Designing a Minibinder Against the Glutathione Transferase FosA

Target, glutathione transferase FosA (possibly one domain of it): MARKIFVNLPVQSLERSVAFFTALGFSFNAHFTDETATCMIVADDIFVMLLTHDKFRQFTPKQLCDTTVATEVLVCLSAESRGEVDELVAKAVKAGGSIYKEPMDFGFMYGHSFQDPDGHQWELMFMEPNAVSGNA
Binder, the starting minibinder of 82 residues: SSSLSSLARFPLYRLIQAILKAAQDGSTENLAKAFRYLKSFLSENGFSKDDQKILISRLTSILLEIFKDNDEISKVLEEEAR

FosA is a bacterial enzyme that inactivates the antibiotic fosfomycin. The site on it is largely nonpolar. The target's strands supply C76, M109, G111, M125 and M127, with the acidic E123 among them; its loops supply M104, F106, F108 and the stretch from P129 to A136. The binder's helix 1 lies over the methionines, with F10, Y13 and I16 facing the target and R14 forming a salt bridge with E123. Its helix 3 covers F106, F108 and V132. Every structure here is a computed model, and whether a change helps, hurts or leaves binding alone is likewise a calculation, not a measurement.

Each design below changes the working design, which at first is the starting sequence.

1. What happens when a loop leucine loses one carbon? The change is L4V, just before the binder's helix 1, where L4 only lightly touches the target's M127 and P129.
Result: the calculation sees no real difference, and the working design stays as it is. V4 has no lasting contact with the target, and the binder's R58 also loses its H-bond to the backbone of A131. Perhaps L4 has little to lose because it contributes little here; the contacts don't explain why the missing H-bond costs nothing.

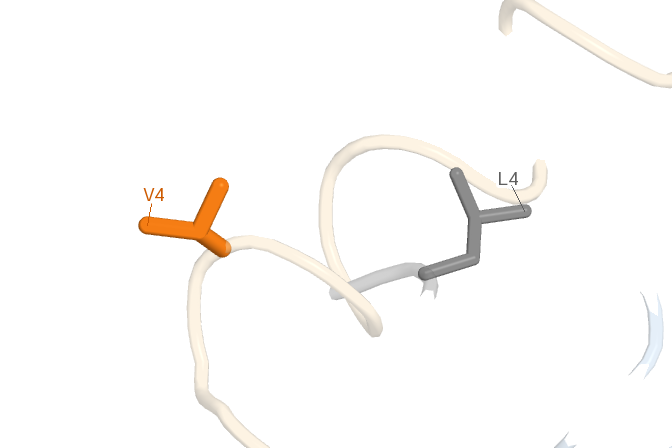
L4V, with the old side chain in gray and the new one in orange; no target residue, which would be blue, is near enough to be drawn. The close-ups each come from a single predicted structure, whose polar contacts are dashed; the text counts only contacts that most of the models share.

2. How much bulk does the target's F106 want facing it? Two changes on helix 3 are made together, L59V and I62V. Both old side chains rest against F106.
Result: this is a better predicted binder, and both changes are carried forward. V62 stays on F106, while V59 now meets F108. A likely reason is that smaller side chains fit better beside these bulky rings, though the pair doesn't show which change matters.

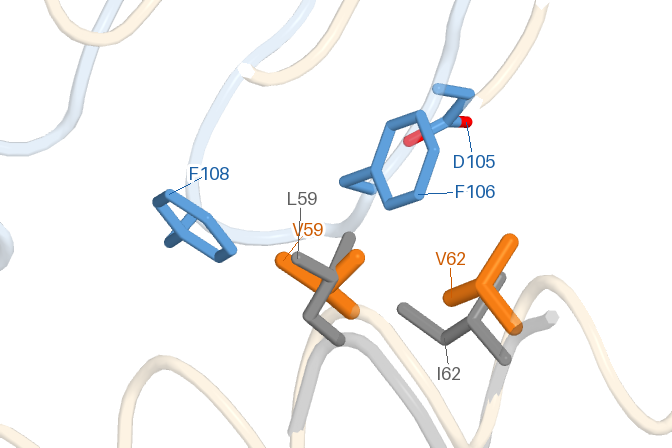
L59V and I62V near the target's D105, F106 and F108.

3. Can a positive charge replace an aromatic ring in the middle of helix 1? The change is Y13R. Y13 sits among the target's M104, M109, G111 and M125.
Result: the change is disfavored by the calculation, and Y13 stays. R13 still reaches M109 and M125 but loses M104 and G111. The probable cause is polarity: a charged group is a poor match for a mostly nonpolar patch.

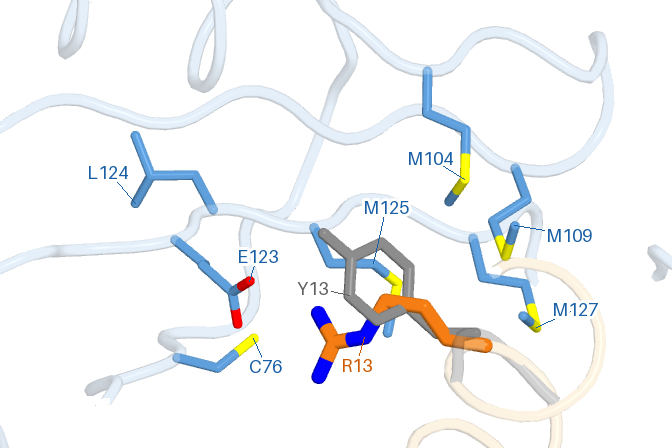
Y13R among the target's C76, M104, M109, E123, L124, M125 and M127.

4. Can lysines do the work of a leucine and an arginine? The changes are L55K and R58K, on helix 3, where both old residues lie against the target's F108.
Result: the design comes out level with the working design, and neither change is kept. K55 touches F108 and A131 and H-bonds to the backbone of A131; K58 touches F106 and F108. Elsewhere, the binder's Y13 gains an H-bond to E123. Lysine's long carbon chain can lie along a ring much as the old side chains do, which may be why little is lost.

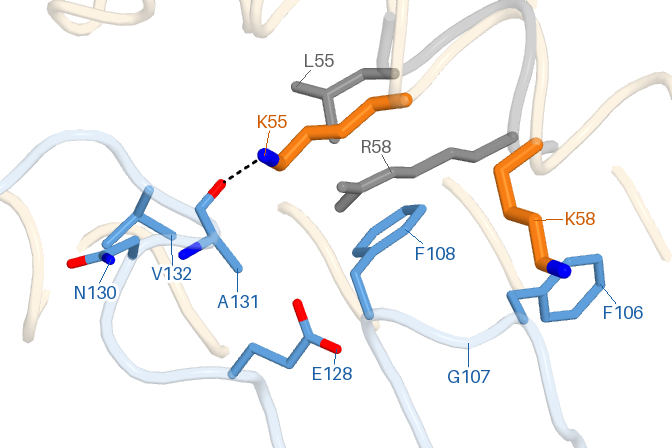
L55K and R58K near the target's F106, G107, F108, E128, N130, A131 and V132.

5. What if one ring gains a hydroxyl and another ring is removed? The changes are F10Y and Y13I, both on helix 1. F10 rests on the target's C76 and M125, and Y13 on M104, M109, G111 and M125.
Result: together they make a poorer predicted binder, and the working design is unchanged. Y10 keeps C76 but not M125. I13 touches M109, M125 and M127 but gives up M104 and G111. Added polarity at 10 and the lost ring at 13 could each contribute, and this design can't separate them.

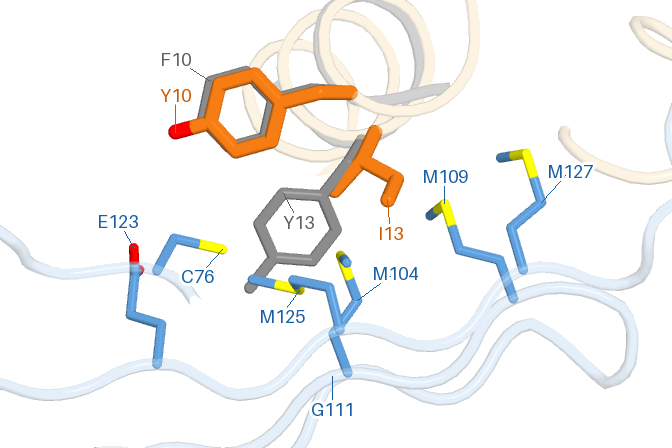
F10Y and Y13I near the target's C76, M104, M109, G111, E123, M125 and M127.

6. What does the hydroxyl of Y13 contribute, and does one more carbon matter at an acidic position? The changes are Y13F on helix 1 and D51E on helix 3. Y13 sits among M104, M109, G111 and M125, while D51 only grazes the target's S133 and G134.
Result: the calculation favors this design, and both changes join the working design. F13 keeps all of Y13's contacts, and the longer E51 now reaches V132. The binder's L4 also settles on M127, with a backbone-to-backbone H-bond to P129, and I54 meets V132. Removing a polar group from a nonpolar patch is a plausible gain, but the credit can't be divided between the two changes.

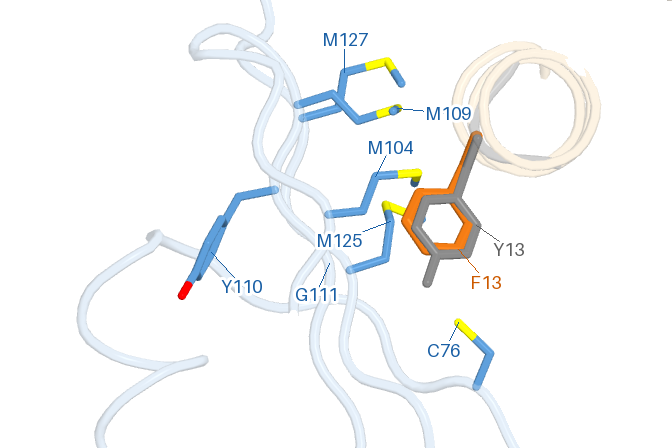
Y13F among the target's C76, M104, M109, Y110, G111, M125 and M127.

7. Can a large ring at the chain's start and a proline within helix 1 find a place? The changes are S1W and I16P. S1 scarcely meets the target's S133; I16 lies against F106, F108 and M109.
Result: this is a poorer predicted binder, and neither change is kept. W1 does reach A131 and V132, and P16 holds F106 and F108 but not M109. Nearby, L12 gains F108, and F13 gains C76 and E123 but loses G111; L4 loses both M127 and its H-bond to P129. Proline tends to disrupt a helix, which may outweigh what W1 adds, but the two changes are not tested apart.

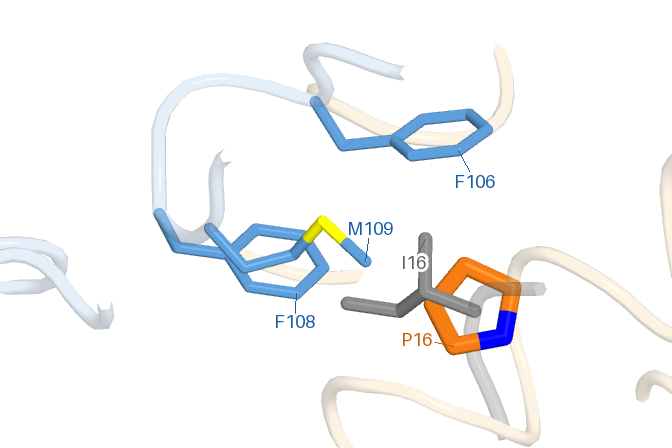
I16P near the target's F106, F108 and M109.

8. Does the target's V132 notice one carbon fewer? The change is I54V on helix 3, where I54 touches V132 and S133.
Result: there is no meaningful difference in predicted binding, and I54 stays. V54 touches the same two residues. Both side chains are nonpolar and similar in size, so this spot seems to tolerate either.

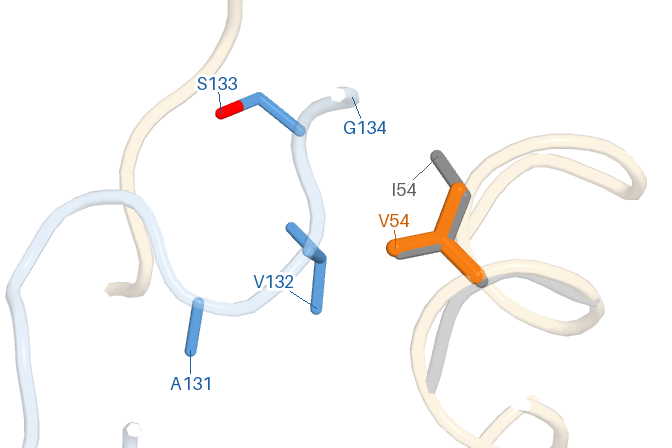
I54V near the target's A131, V132, S133 and G134.

9. What if the isoleucine at position 62 comes back on its own? The change is V62I on helix 3, where V62 rests on the target's F106.
Result: the calculation disfavors it, and V62 stays. I62 still rests on F106, so the contacts alone don't explain the loss. Crowding by the extra carbon is a reasonable guess. Here position 62 is tested by itself, and the smaller side chain is preferred.

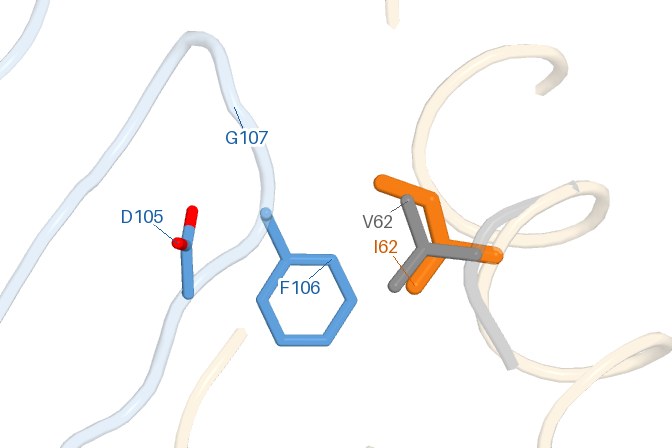
V62I near the target's D105, F106 and G107.

10. Can a longer, more flexible side chain serve at position 4? The change is L4M. In the working design L4 touches the target's M127 and P129 and makes a backbone-to-backbone H-bond with P129.
Result: predicted binding holds steady, and the change is not adopted. M4 keeps M127 and adds V132, but loses P129 and the H-bond. One nonpolar side chain replaces another, which fits the small effect.

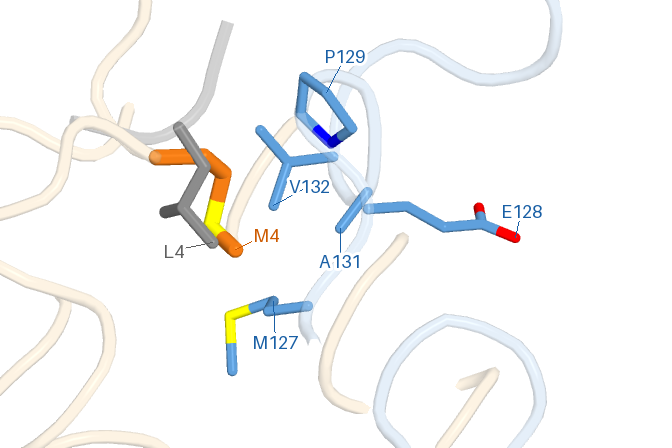
L4M near the target's M127, E128, P129, A131 and V132.

11. Would a large aromatic side chain make more of position 17? The change is Q17W on helix 1, where Q17 touches the target's M104.
Result: this design is a poorer predicted binder, and Q17 stays. Yet W17 touches more of the target, meeting K101 and E123 as well as M104, and R58 gains an H-bond to the backbone of N130. More contact is not always better contact: a bulky, mostly nonpolar ring may suit these charged neighbors badly.

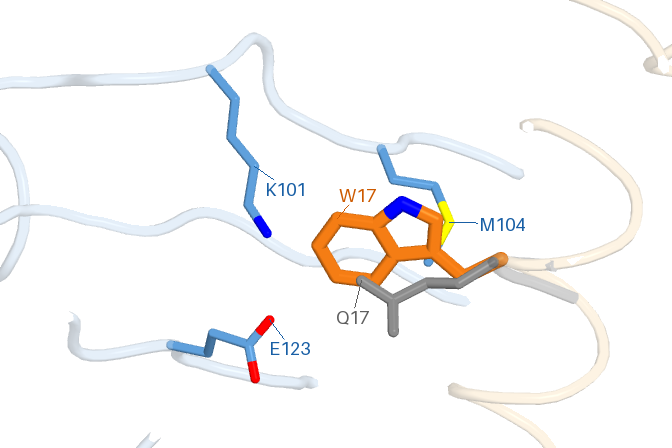
Q17W near the target's K101, M104 and E123.

12. What if one leucine is cut short and another becomes polar? The changes are L4A, in the loop before helix 1, and L63Q on helix 3. L4 touches M127 and P129, with its backbone H-bond to P129; L63 rests on F106.
Result: the pair is disfavored by the calculation, and neither change is kept. A4 has only a slight touch on V132, while Q63 remains on F106. I16 trades M109 for M104, V59 gains F106, and F10 loses M125. A polar side chain against a phenylalanine ring is one plausible cause, but this design alone can't assign blame.

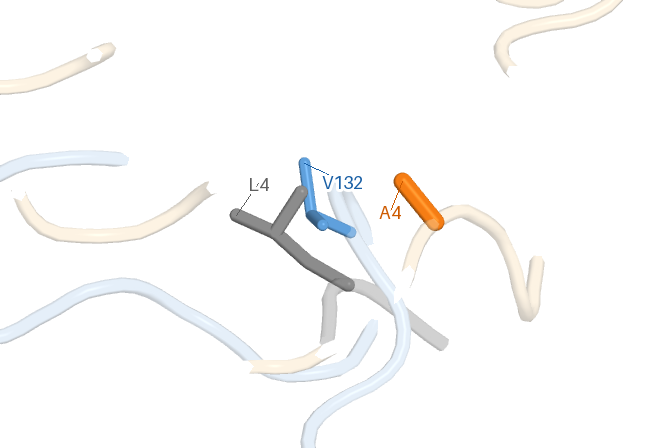
L4A, with the target's V132 drawn.

13. What does the shortened leucine do by itself? The change is L4A alone, starting from the same L4 contacts with M127 and P129.
Result: it is on a par with the working design, which is left as it was. A4 only skims M127 and V132; I16 gains M104, while F10 loses M125 and L55 loses F108. Position 4 seems undemanding about size. Set beside the previous design, this points to L63Q as the likelier source of the loss there.

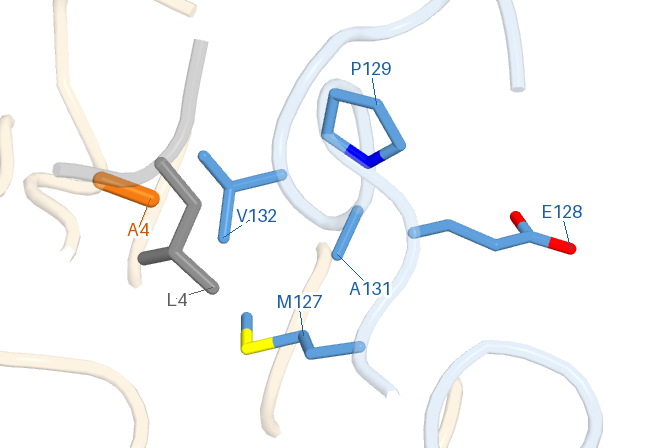
L4A near the target's M127, E128, P129, A131 and V132.

14. Does position 51 need its acid? The change is E51M on helix 3, where E51 lies against the target's V132.
Result: this is a poorer predicted binder, and E51 stays. M51 makes no lasting contact, and I54 also leaves V132. F10 loses M125 and L20 loses F106, although Q17 gains an H-bond to E123 and V59 gains F106. The lost hold on V132 fits the result, but the contacts don't show what role, if any, the negative charge plays.

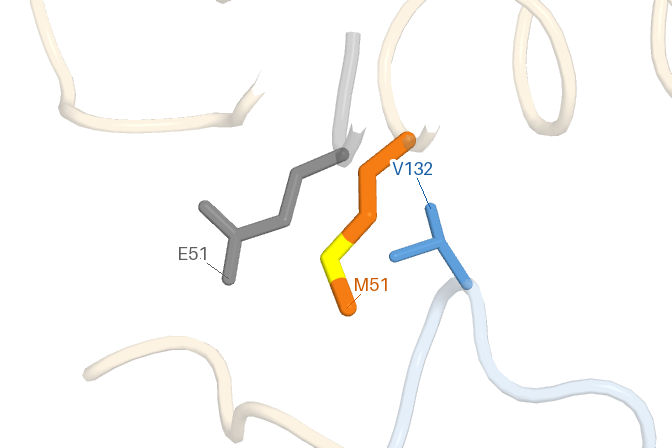
E51M, with the target's V132 drawn.

15. Can a tyrosine at position 62 earn its space with an H-bond? The changes are S3I, in the first loop, and V62Y on helix 3. S3 touches the target's P129, and V62 rests on F106.
Result: the calculation disfavors the pair, and the working design stands. Y62 does H-bond to the backbone of D105 and touches D105 and F106, while I3 loses its hold on the target. Too much bulk at 62 would fit the earlier isoleucine result, though S3I may share the blame.

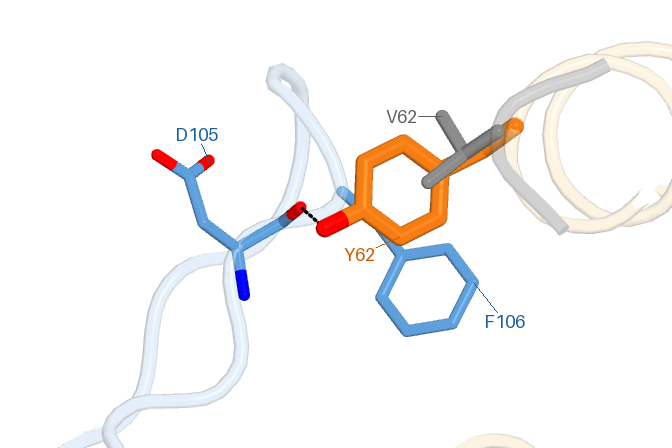
V62Y near the target's D105 and F106.

16. Can a residue that doesn't touch the target matter? The change is P11A on helix 1, where P11 has no lasting contact with FosA.
Result: this is a better predicted binder, and A11 is carried forward. A11 doesn't touch the target either. Its neighbors shift: F13 gains C76 and I16 gains M104, while L4 loses its backbone H-bond to P129. Alanine suits a helix better than proline does, so the benefit may come through the helix itself.

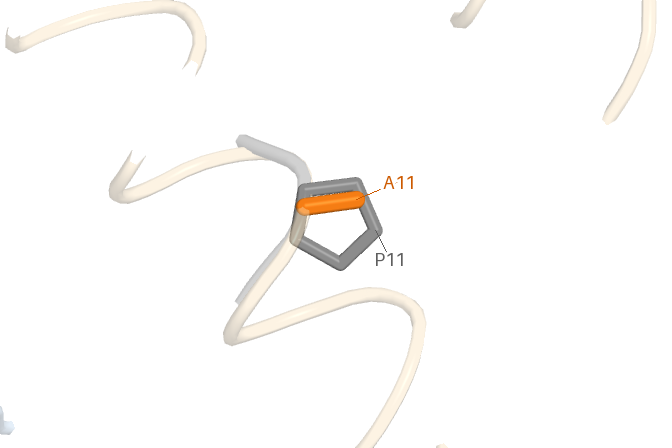
P11A on helix 1, with no target residue near enough to be drawn.

17. Does the first loop have more to offer? The changes are S2R and L4M. S2 just brushes the target's P129, and L4 rests on M127.
Result: predicted binding is essentially unchanged, and neither change is adopted. R2 finds no lasting contact, while M4 touches M127 and V132. As before, methionine and leucine look interchangeable at position 4.

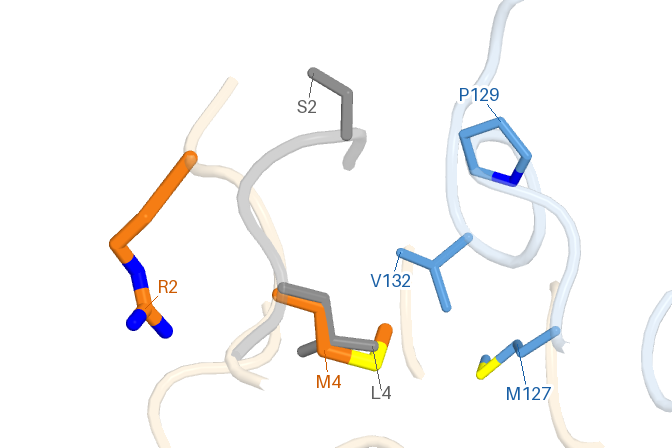
S2R and L4M near the target's M127, P129 and V132.

The best design overall is therefore the one that gained P11A. It also carries Y13F, D51E, L59V and I62V, and it is predicted to bind far better than the start, with a confidently modelled interface.

Final design: SSSLSSLARFALFRLIQAILKAAQDGSTENLAKAFRYLKSFLSENGFSKDEQKILISRVTSVLLEIFKDNDEISKVLEEEAR

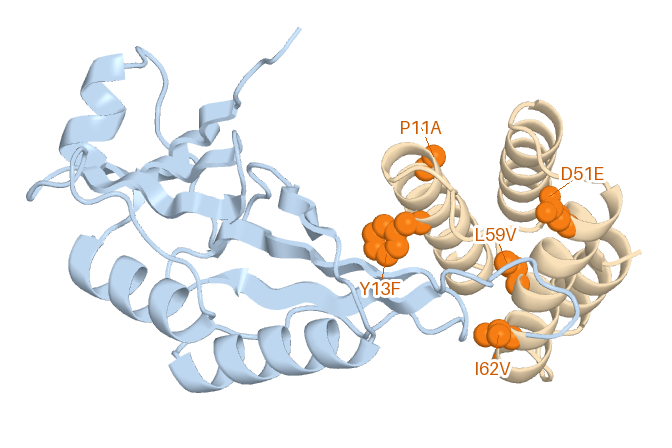
The whole final complex, with the target in pale blue, the binder in pale orange, and the side chains that differ from the start as orange spheres.

What does this target want from a binder? The predictions favor a nonpolar face on helix 1. F10 and F13 cover C76 and M125, and F13 also reaches M104, M109 and G111. Position 13 appears to want an aromatic ring without a charge; phenylalanine is in the best design, though it arrived together with D51E. I16 and L20 add nonpolar contact with M104 and F106. Around E123, R14 supplies a salt bridge and Q17 an H-bond, and a bulky tryptophan at 17 is disfavored.

On helix 3, the predictions favor compact side chains facing the phenylalanines. Valine beats isoleucine at 62 when tested alone; valine at 59 was tested only alongside it. L63 probably should stay nonpolar. R58 lies along F108 and H-bonds to the backbone of A131, though lysines at 55 and 58 together are tolerated. Near V132, isoleucine and valine serve equally at 54, and glutamate is preferred to methionine at 51. Position 4 accepts several nonpolar side chains.

What should be avoided is charge at 13, extra bulk at 62 and, more tentatively, proline within helix 1. Added contact alone is no guarantee of a better prediction, and a residue that never touches the target can still matter.